Mutating a minibinder against a DUF4279 protein

The target is a DUF4279 domain-containing protein from Gimesia chilikensis, possibly one domain of it. Its site spans strands bearing aromatic and charged side chains, several loops and a helical stretch near the C-terminus. The binder is a helical, 69-residue miniprotein. All structures and outcomes here, including any effect on binding, are computed rather than measured.

Target sequence: MAYFVSRADEAPLDPDRVESILSAGQSIVQWELVSTVPDLQGTCEFRSRMDQIAEVRVFTALISFEGDEDAILEFALWFQSQYDLPLVFGHPAAPAEIELTSIQTVEDLQSAMEDEWG

Starting binder, the initial parent sequence: NERLEKLLKIFLELSDKLNPRFVRFVLEVPSKSAGDEEAAEWIADELGRYLDDAEEFLEERERRKRRRR

The first mutant changes Phe22 to Ile and Ser33 to Asn. Phe22 lies against the target's Phe4 and Pro92, while Ser33 grazes its Pro38. The mutant ranks far lower. Ile22 keeps both partners and Asn33 settles onto Pro38, but binder Tyr50 loses its hydrogen bond to target Ser64. A branched isoleucine may fill the space differently from a flat ring and shift the helices.

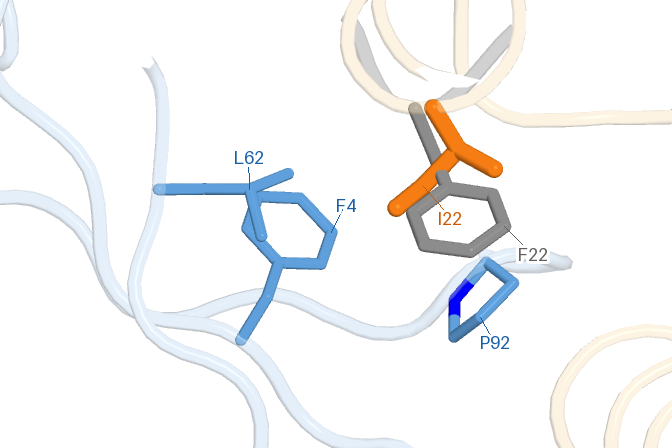
Phe22 to Ile near target Phe4, Leu62 and Pro92, with the old side chain gray, the new one orange and target residues blue. Here and below, any dashes link polar atoms that lie close in one sampled model; some don't hold up in repeat predictions, and the text doesn't count them.

Next come Arg24 to Gln and Glu46 to Asp, at residues that form salt bridges with the target's Glu10 and Arg57, respectively. The pair comes out behind in the prediction. Gln24 has no lasting contact. Asp46 keeps its bridge, but stops packing against Arg57 and sits near target Glu66, where like charges may repel.

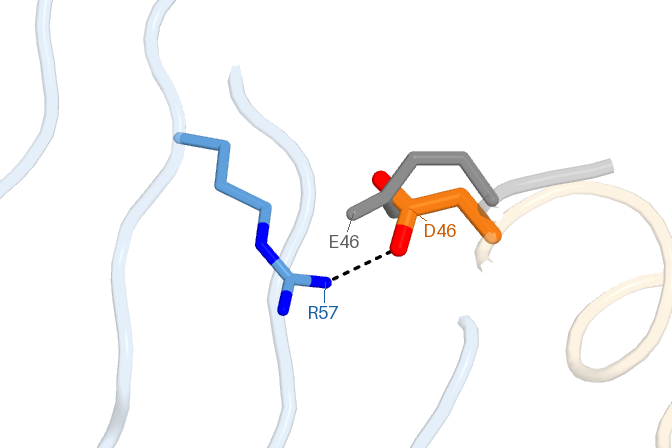
Glu46 to Asp beside target Arg57.

Leu18 to Phe and Asn19 to Asp alter a binder loop. Leu18 rests on target Ala93; Asn19 touches target Phe4 and hydrogen-bonds to Pro92, Ala94 and Glu97. The ranking is about level, and the parent sequence stays. Phe18 adds contact with Pro92, while Asp19 keeps only the backbone bond to Pro92 and brings negative charge near Glu97. A gain and a loss may cancel.

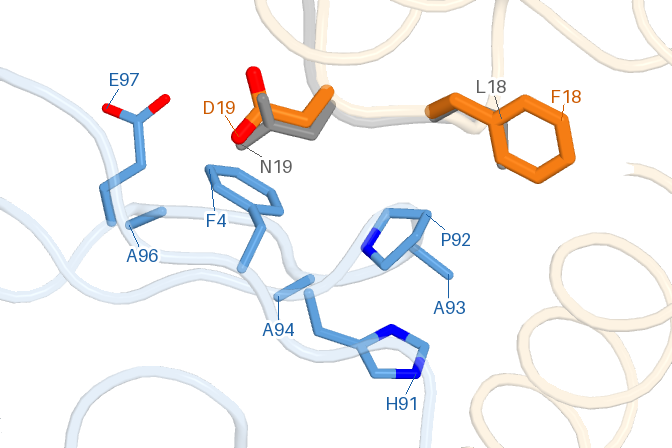
Leu18 to Phe and Asn19 to Asp near target Pro92, Ala93 and Glu97.

Trp42 to Glu is paired with Arg61 to Trp. Trp42 covers the target's Val37, Leu40, Arg57 and Phe59, and Arg61 bonds to the backbone of its Trp117. This mutant falls far behind. Trp61 keeps that bond and adds packing, but Glu42 reaches only Val37. Replacing a broad ring with a charge on a largely hydrophobic patch is the likelier cost.

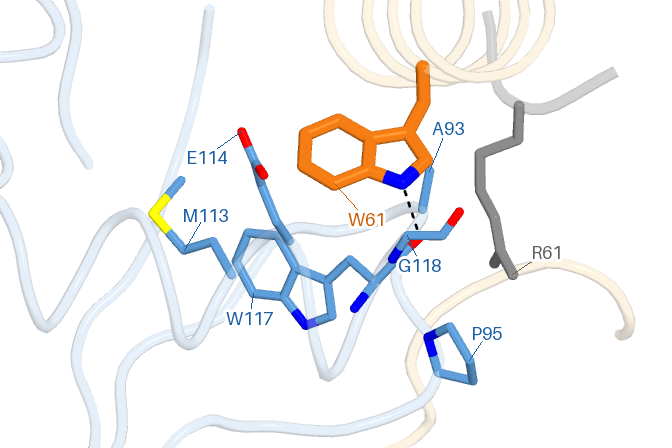
Arg61 to Trp near target Pro95 and Trp117.

Another mutant combines Asn1 to Ser, Ser33 to Val and Asp53 to Ser. Asn1 has no steady partner, Ser33 skims target Pro38, and Asp53 contacts target Met1 and Ala2. It ranks higher and becomes the parent sequence. Ser1 stays free, Val33 packs against Pro38, and Ser53 stays on Ala2 while hydrogen-bonding to target His91. Nonpolar cover for the proline and the new bond could both contribute.

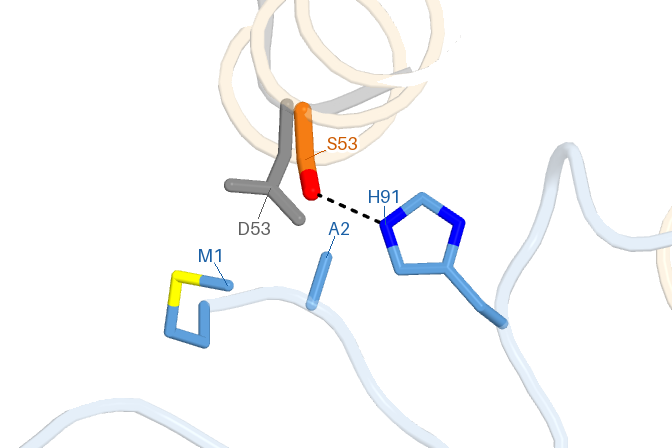
Asp53 to Ser among target Met1, Ala2 and His91.

Arg49 to His, Ser53 to Tyr and Arg64 to Gln follow. Arg49 forms a salt bridge with target Glu66, Ser53 bonds to target His91, and Arg64 brushes target Glu114 and Gly118. The prediction puts this mutant far behind. His49 offers Glu66 only a hydrogen bond, Tyr53 trades the His91 bond for contact with Met1, and Gln64 grazes just Gly118. Weaker charge pairing and bulk at position 53 are plausible causes.

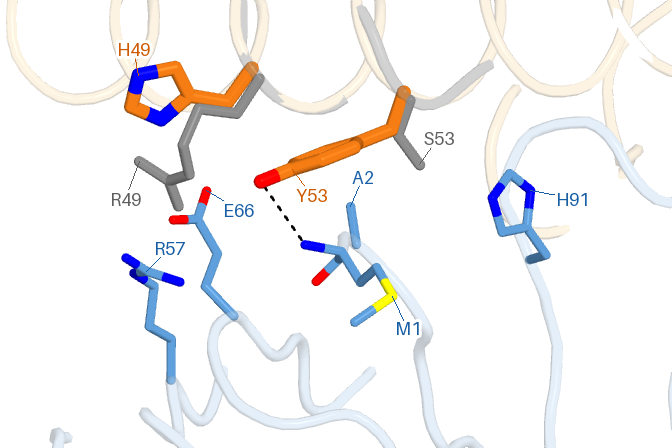
Ser53 to Tyr and Arg49 to His with target Ala2, Glu66 and His91.

Phe57 to Tyr comes with Arg61 to Glu and Arg64 to Gln. Phe57 nestles among the target's His91, Ala93, Ala94 and Trp117, while both arginines touch the target lightly. The result ranks far lower. Tyr57 keeps those neighbors and adds a bond to the Trp117 backbone; Glu61 loses contact and Gln64 scarcely makes any. Removing positive charge near the target's acidic C-terminal stretch may hurt, as may enclosing a hydroxyl.

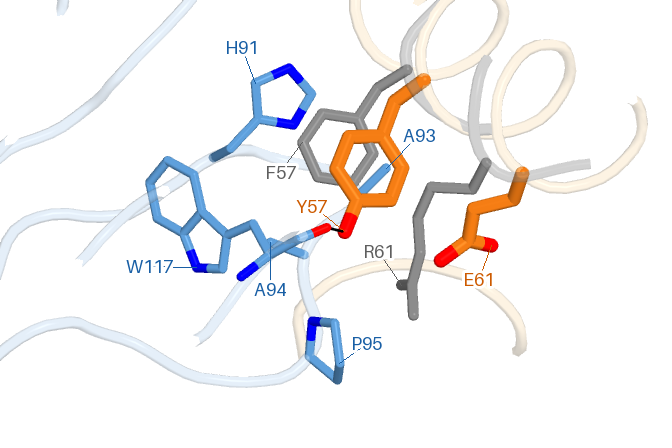
Phe57 to Tyr and Arg61 to Glu near target His91, Ala93 and Trp117.

Leu58 to Met is tried with Arg61 to Glu. Leu58 sits on target Ala93, and Arg61 skims Ala93, Pro95 and Trp117. The mutant comes out behind. Met58 only grazes Ala93 and Glu61 again has no partner, suggesting a looser hold on this loop.

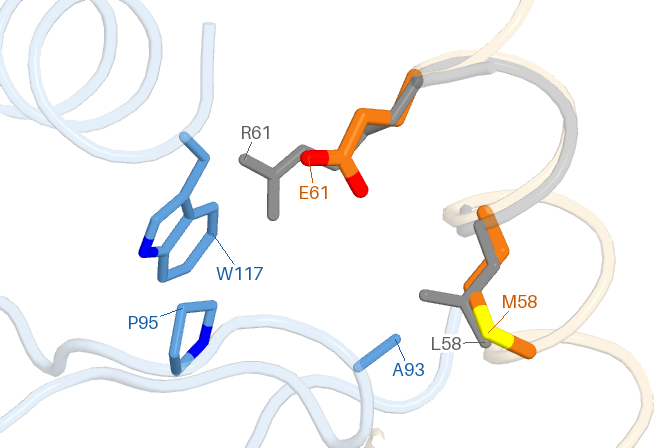
Leu58 to Met and Arg61 to Glu near target Ala93, Pro95 and Trp117.

The next mutations are Lys17 to Arg, Leu18 to Phe and Glu46 to Asp. Lys17 brushes target Ala93, Leu18 packs against it, and Glu46 pairs with target Arg57. Together they rank far lower. Arg17 and Phe18 touch only lightly, and Asp46 again keeps the bridge without the packing. These modest changes do not explain so large a drop.

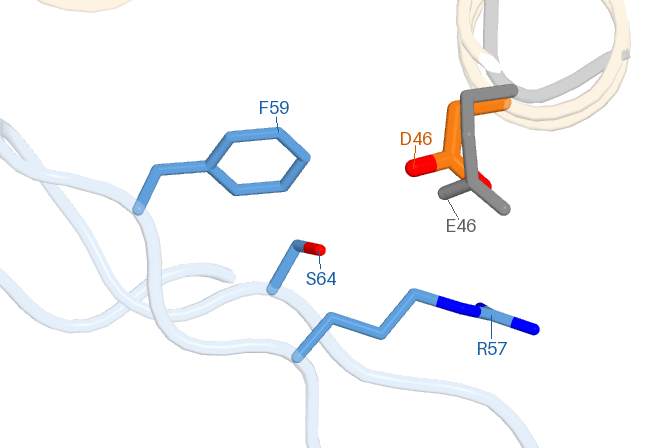
Glu46 to Asp with target Arg57, Phe59 and Ser64.

Leu27 to Arg accompanies Tyr50 to Trp. Leu27 makes no steady target contact, whereas Tyr50 touches target Ala2 and Ser64 and hydrogen-bonds to the serine. The mutant comes out ahead, and both mutations enter the parent sequence. Trp50 gives up the bond but extends to target Phe59, while Arg27 has no partner. Wider aromatic packing is a likely benefit, though it is not tested alone.

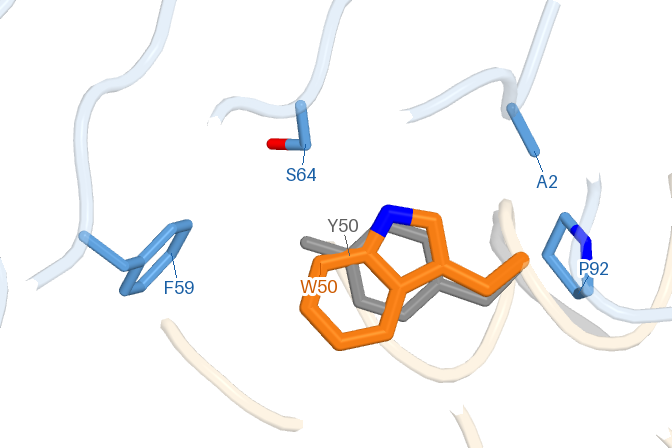
Tyr50 to Trp among target Ala2, Phe59, Ser64 and Pro92.

Leu18 to Val, Arg21 to Lys and Arg61 to Ile come next. Leu18 rests on target Ala93, and Arg61 grazes target Pro95 and Trp117. Arg21 bonds to the target's Ser6 and the backbone of Arg7 and Ala8, and forms a salt bridge with Glu97. This combination ranks far lower. Lys21 loses the Ala8 bond and the bridge, Val18 leaves Ala93, and Ile61 makes only faint contact. Lysine probably cannot span the partners that arginine's forked tip reaches.

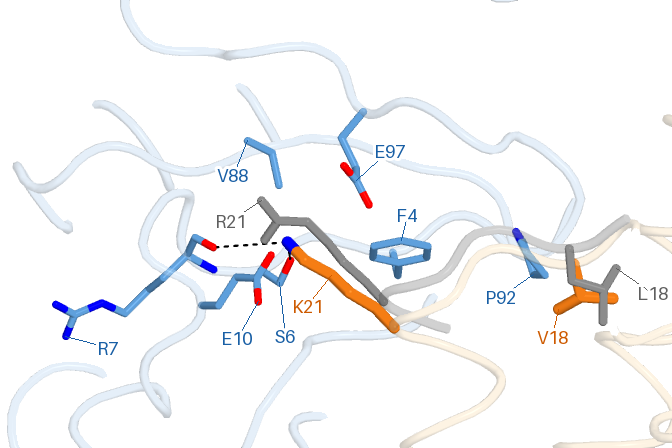
Arg21 to Lys and Leu18 to Val near target Ser6, Arg7, Pro92 and Glu97.

Lys17 to Arg is now combined with Phe25 to His. Lys17 skims target Ala93, and Phe25 lies against target Phe59 and Leu62. The prediction places the mutant behind. Both new residues keep the same neighbors, so the cost may lie in setting a polar ring on a hydrophobic surface.

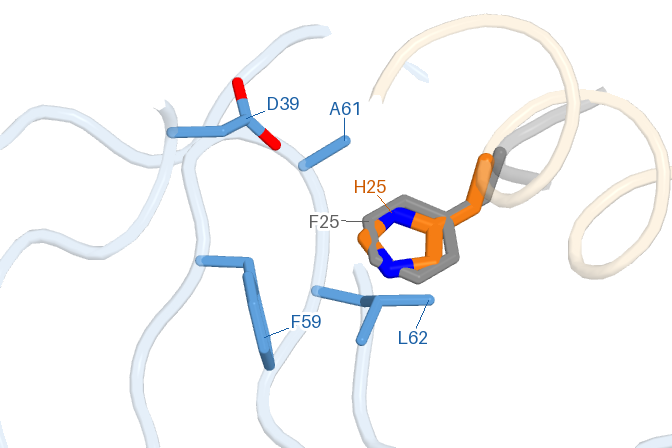
Phe25 to His beside target Phe59 and Leu62.

Arg24 to Tyr, Lys32 to Val and Arg64 to His replace residues that form salt bridges with the target's Glu10, Asp39 and Glu114, respectively. The mutant ranks lower. Tyr24 has no steady partner, Val32 packs on target Pro38 and Asp39, and His64 bonds to the backbone of target Gly118. The bridges are all gone, which probably outweighs these contacts.

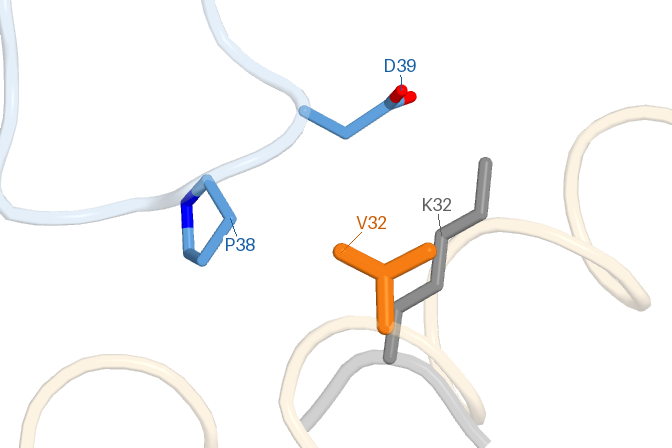
Lys32 to Val beside target Pro38 and Asp39.

In the following mutant, Leu18 to Tyr joins Ala54 to Lys and Arg68 to Tyr. Leu18 packs on target Ala93, Ala54 lightly touches the same loop, and Arg68 bonds to the backbone of target Gly118. It comes out far behind. Tyr18 moves to Pro92, Lys54 meets Ala93, binder Leu58 loses Ala93, and Tyr68 has no partner. The long lysine may crowd a close approach to the loop.

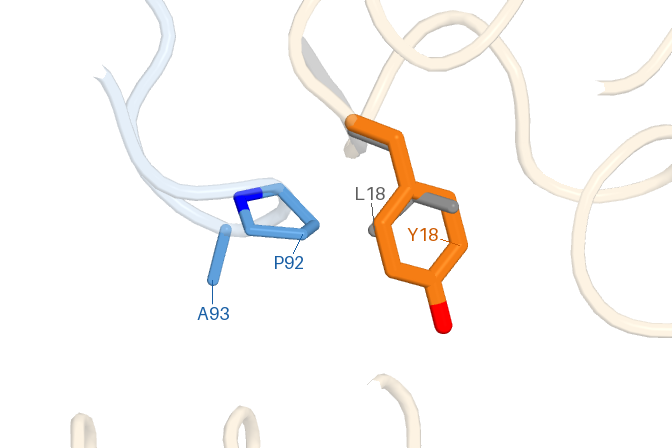
Leu18 to Tyr near target Pro92 and Ala93.

Lys17 to Arg is tried with Pro30 to Ala. Lys17 grazes target Ala93, and Pro30, within the binder's second helix, has no steady target contact. This mutant ranks higher and takes over as the parent sequence. Neither position gains a partner, so direct contacts do not explain it. Since Arg17 also appears in lower-ranking mutants, a more regular helix without proline is a reasonable, unconfirmed explanation.

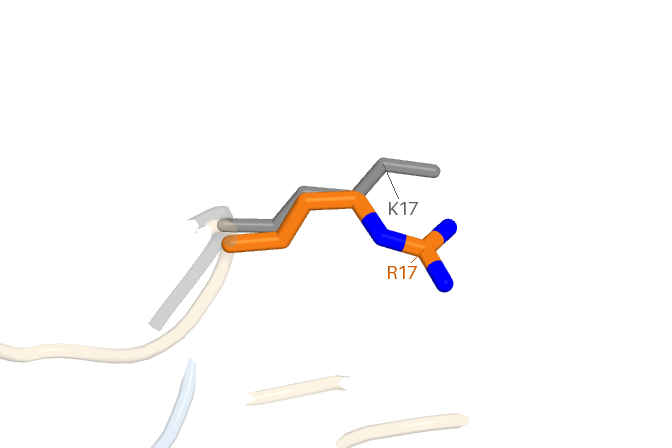
Lys17 to Arg, with no target residue close enough to draw.

Leu18 to Tyr, Arg21 to Gln and Phe22 to Leu are made together. Leu18 contacts target Ala93, Arg21 holds its network around target Ser6 and Glu97, and Phe22 rests on target Pro92. The mutant comes out behind. Leu22 stays on Pro92, which Tyr18 only brushes. Gln21 bonds to Ser6 and Glu97 but lacks the backbone bonds and salt bridge, a likely part of the loss.

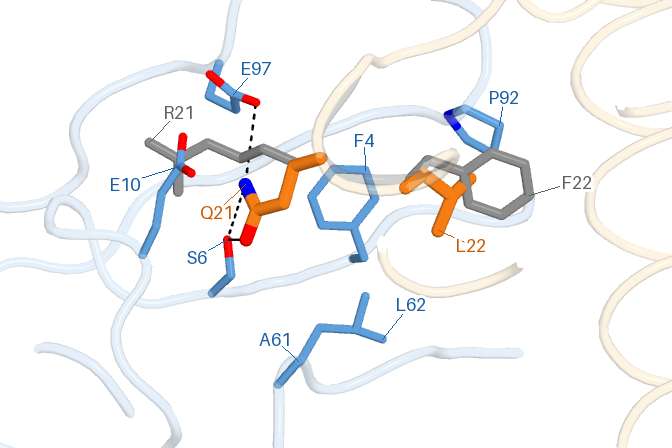
Arg21 to Gln and Phe22 to Leu near target Ser6, Pro92 and Glu97.

Glu46 to Asn is paired with Arg61 to Lys. Glu46 bridges to target Arg57 but also lies near target Glu66, and Arg61 packs on target Pro95. The ranking hardly moves, leaving the parent sequence in place. Both new side chains touch lightly. The bridge thus seems dispensable, perhaps because a neutral residue also avoids repulsion from Glu66.

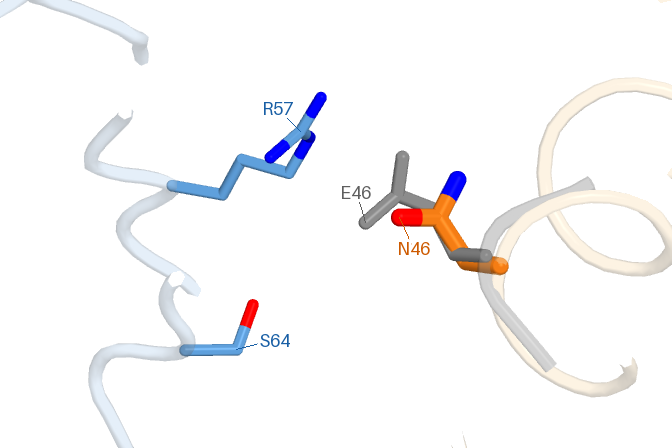
Glu46 to Asn near target Arg57 and Ser64.

Arg21 to Met and Phe22 to Met replace the arginine bonded around target Ser6 and Glu97 and the ring on target Pro92. The pair ranks far lower. Met21 packs on the target's Phe4, Ser6 and Leu62, and Met22 on Phe4 and Pro92. Nonpolar contact apparently cannot make up for the lost hydrogen bonds and charge pairing.

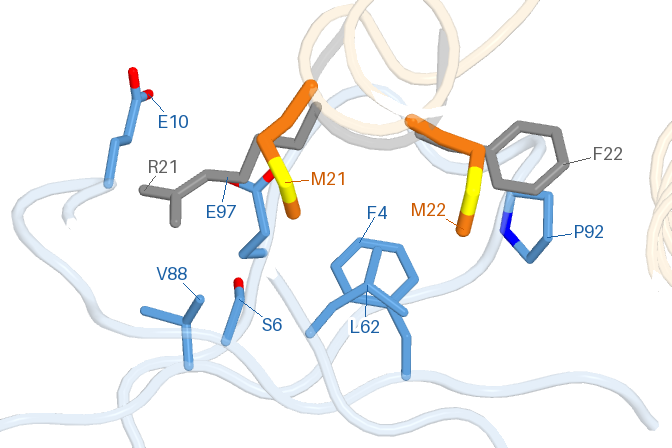
Arg21 to Met and Phe22 to Met among target Phe4, Ser6, Leu62 and Pro92.

The best design carries Asn1 to Ser, Lys17 to Arg, Leu27 to Arg, Pro30 to Ala, Ser33 to Val, Tyr50 to Trp and Asp53 to Ser. It ranks far higher than the starting binder, with a confidently predicted interface.

Final binder sequence: SERLEKLLKIFLELSDRLNPRFVRFVREVASKVAGDEEAAEWIADELGRWLDSAEEFLEERERRKRRRR

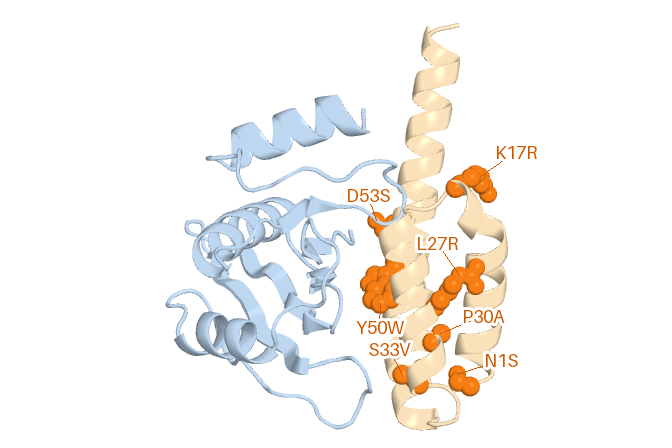
The final complex, with the target pale blue, the binder pale orange and side chains that differ from the start as orange spheres.

The predictions favor a hydrophobic, largely aromatic center, although no mutation is tested alone. Binder Phe25 and Trp50 meet target Phe59, Trp42 covers target Val37 and Leu40, and Val33 meets target Pro38. Binder Leu18, Phe22, Phe57 and Leu58 gather around the target's Pro92 and Ala93, with a small alanine at binder position 54.

Around that center, they favor arginine at binder position 21, reaching the target's Ser6, nearby backbone and Glu97, and a small hydrogen-bonding serine at 53 beside target His91. Positive side chains at binder positions 24, 32, 49 and 64 complement the target's Glu10, Asp39, Glu66 and Glu114. Phe18 with Asp19, and Asn46 with Lys61, appear tolerated as pairs.

The predictions lean against polar replacements at binder positions 25 and 42, nonaromatic ones at 22, any tested substitute for Arg21, bulk at 53 or 54, aspartate at 46, glutamate at 61, removal of the surrounding positive charges and, more tentatively, proline within the second helix.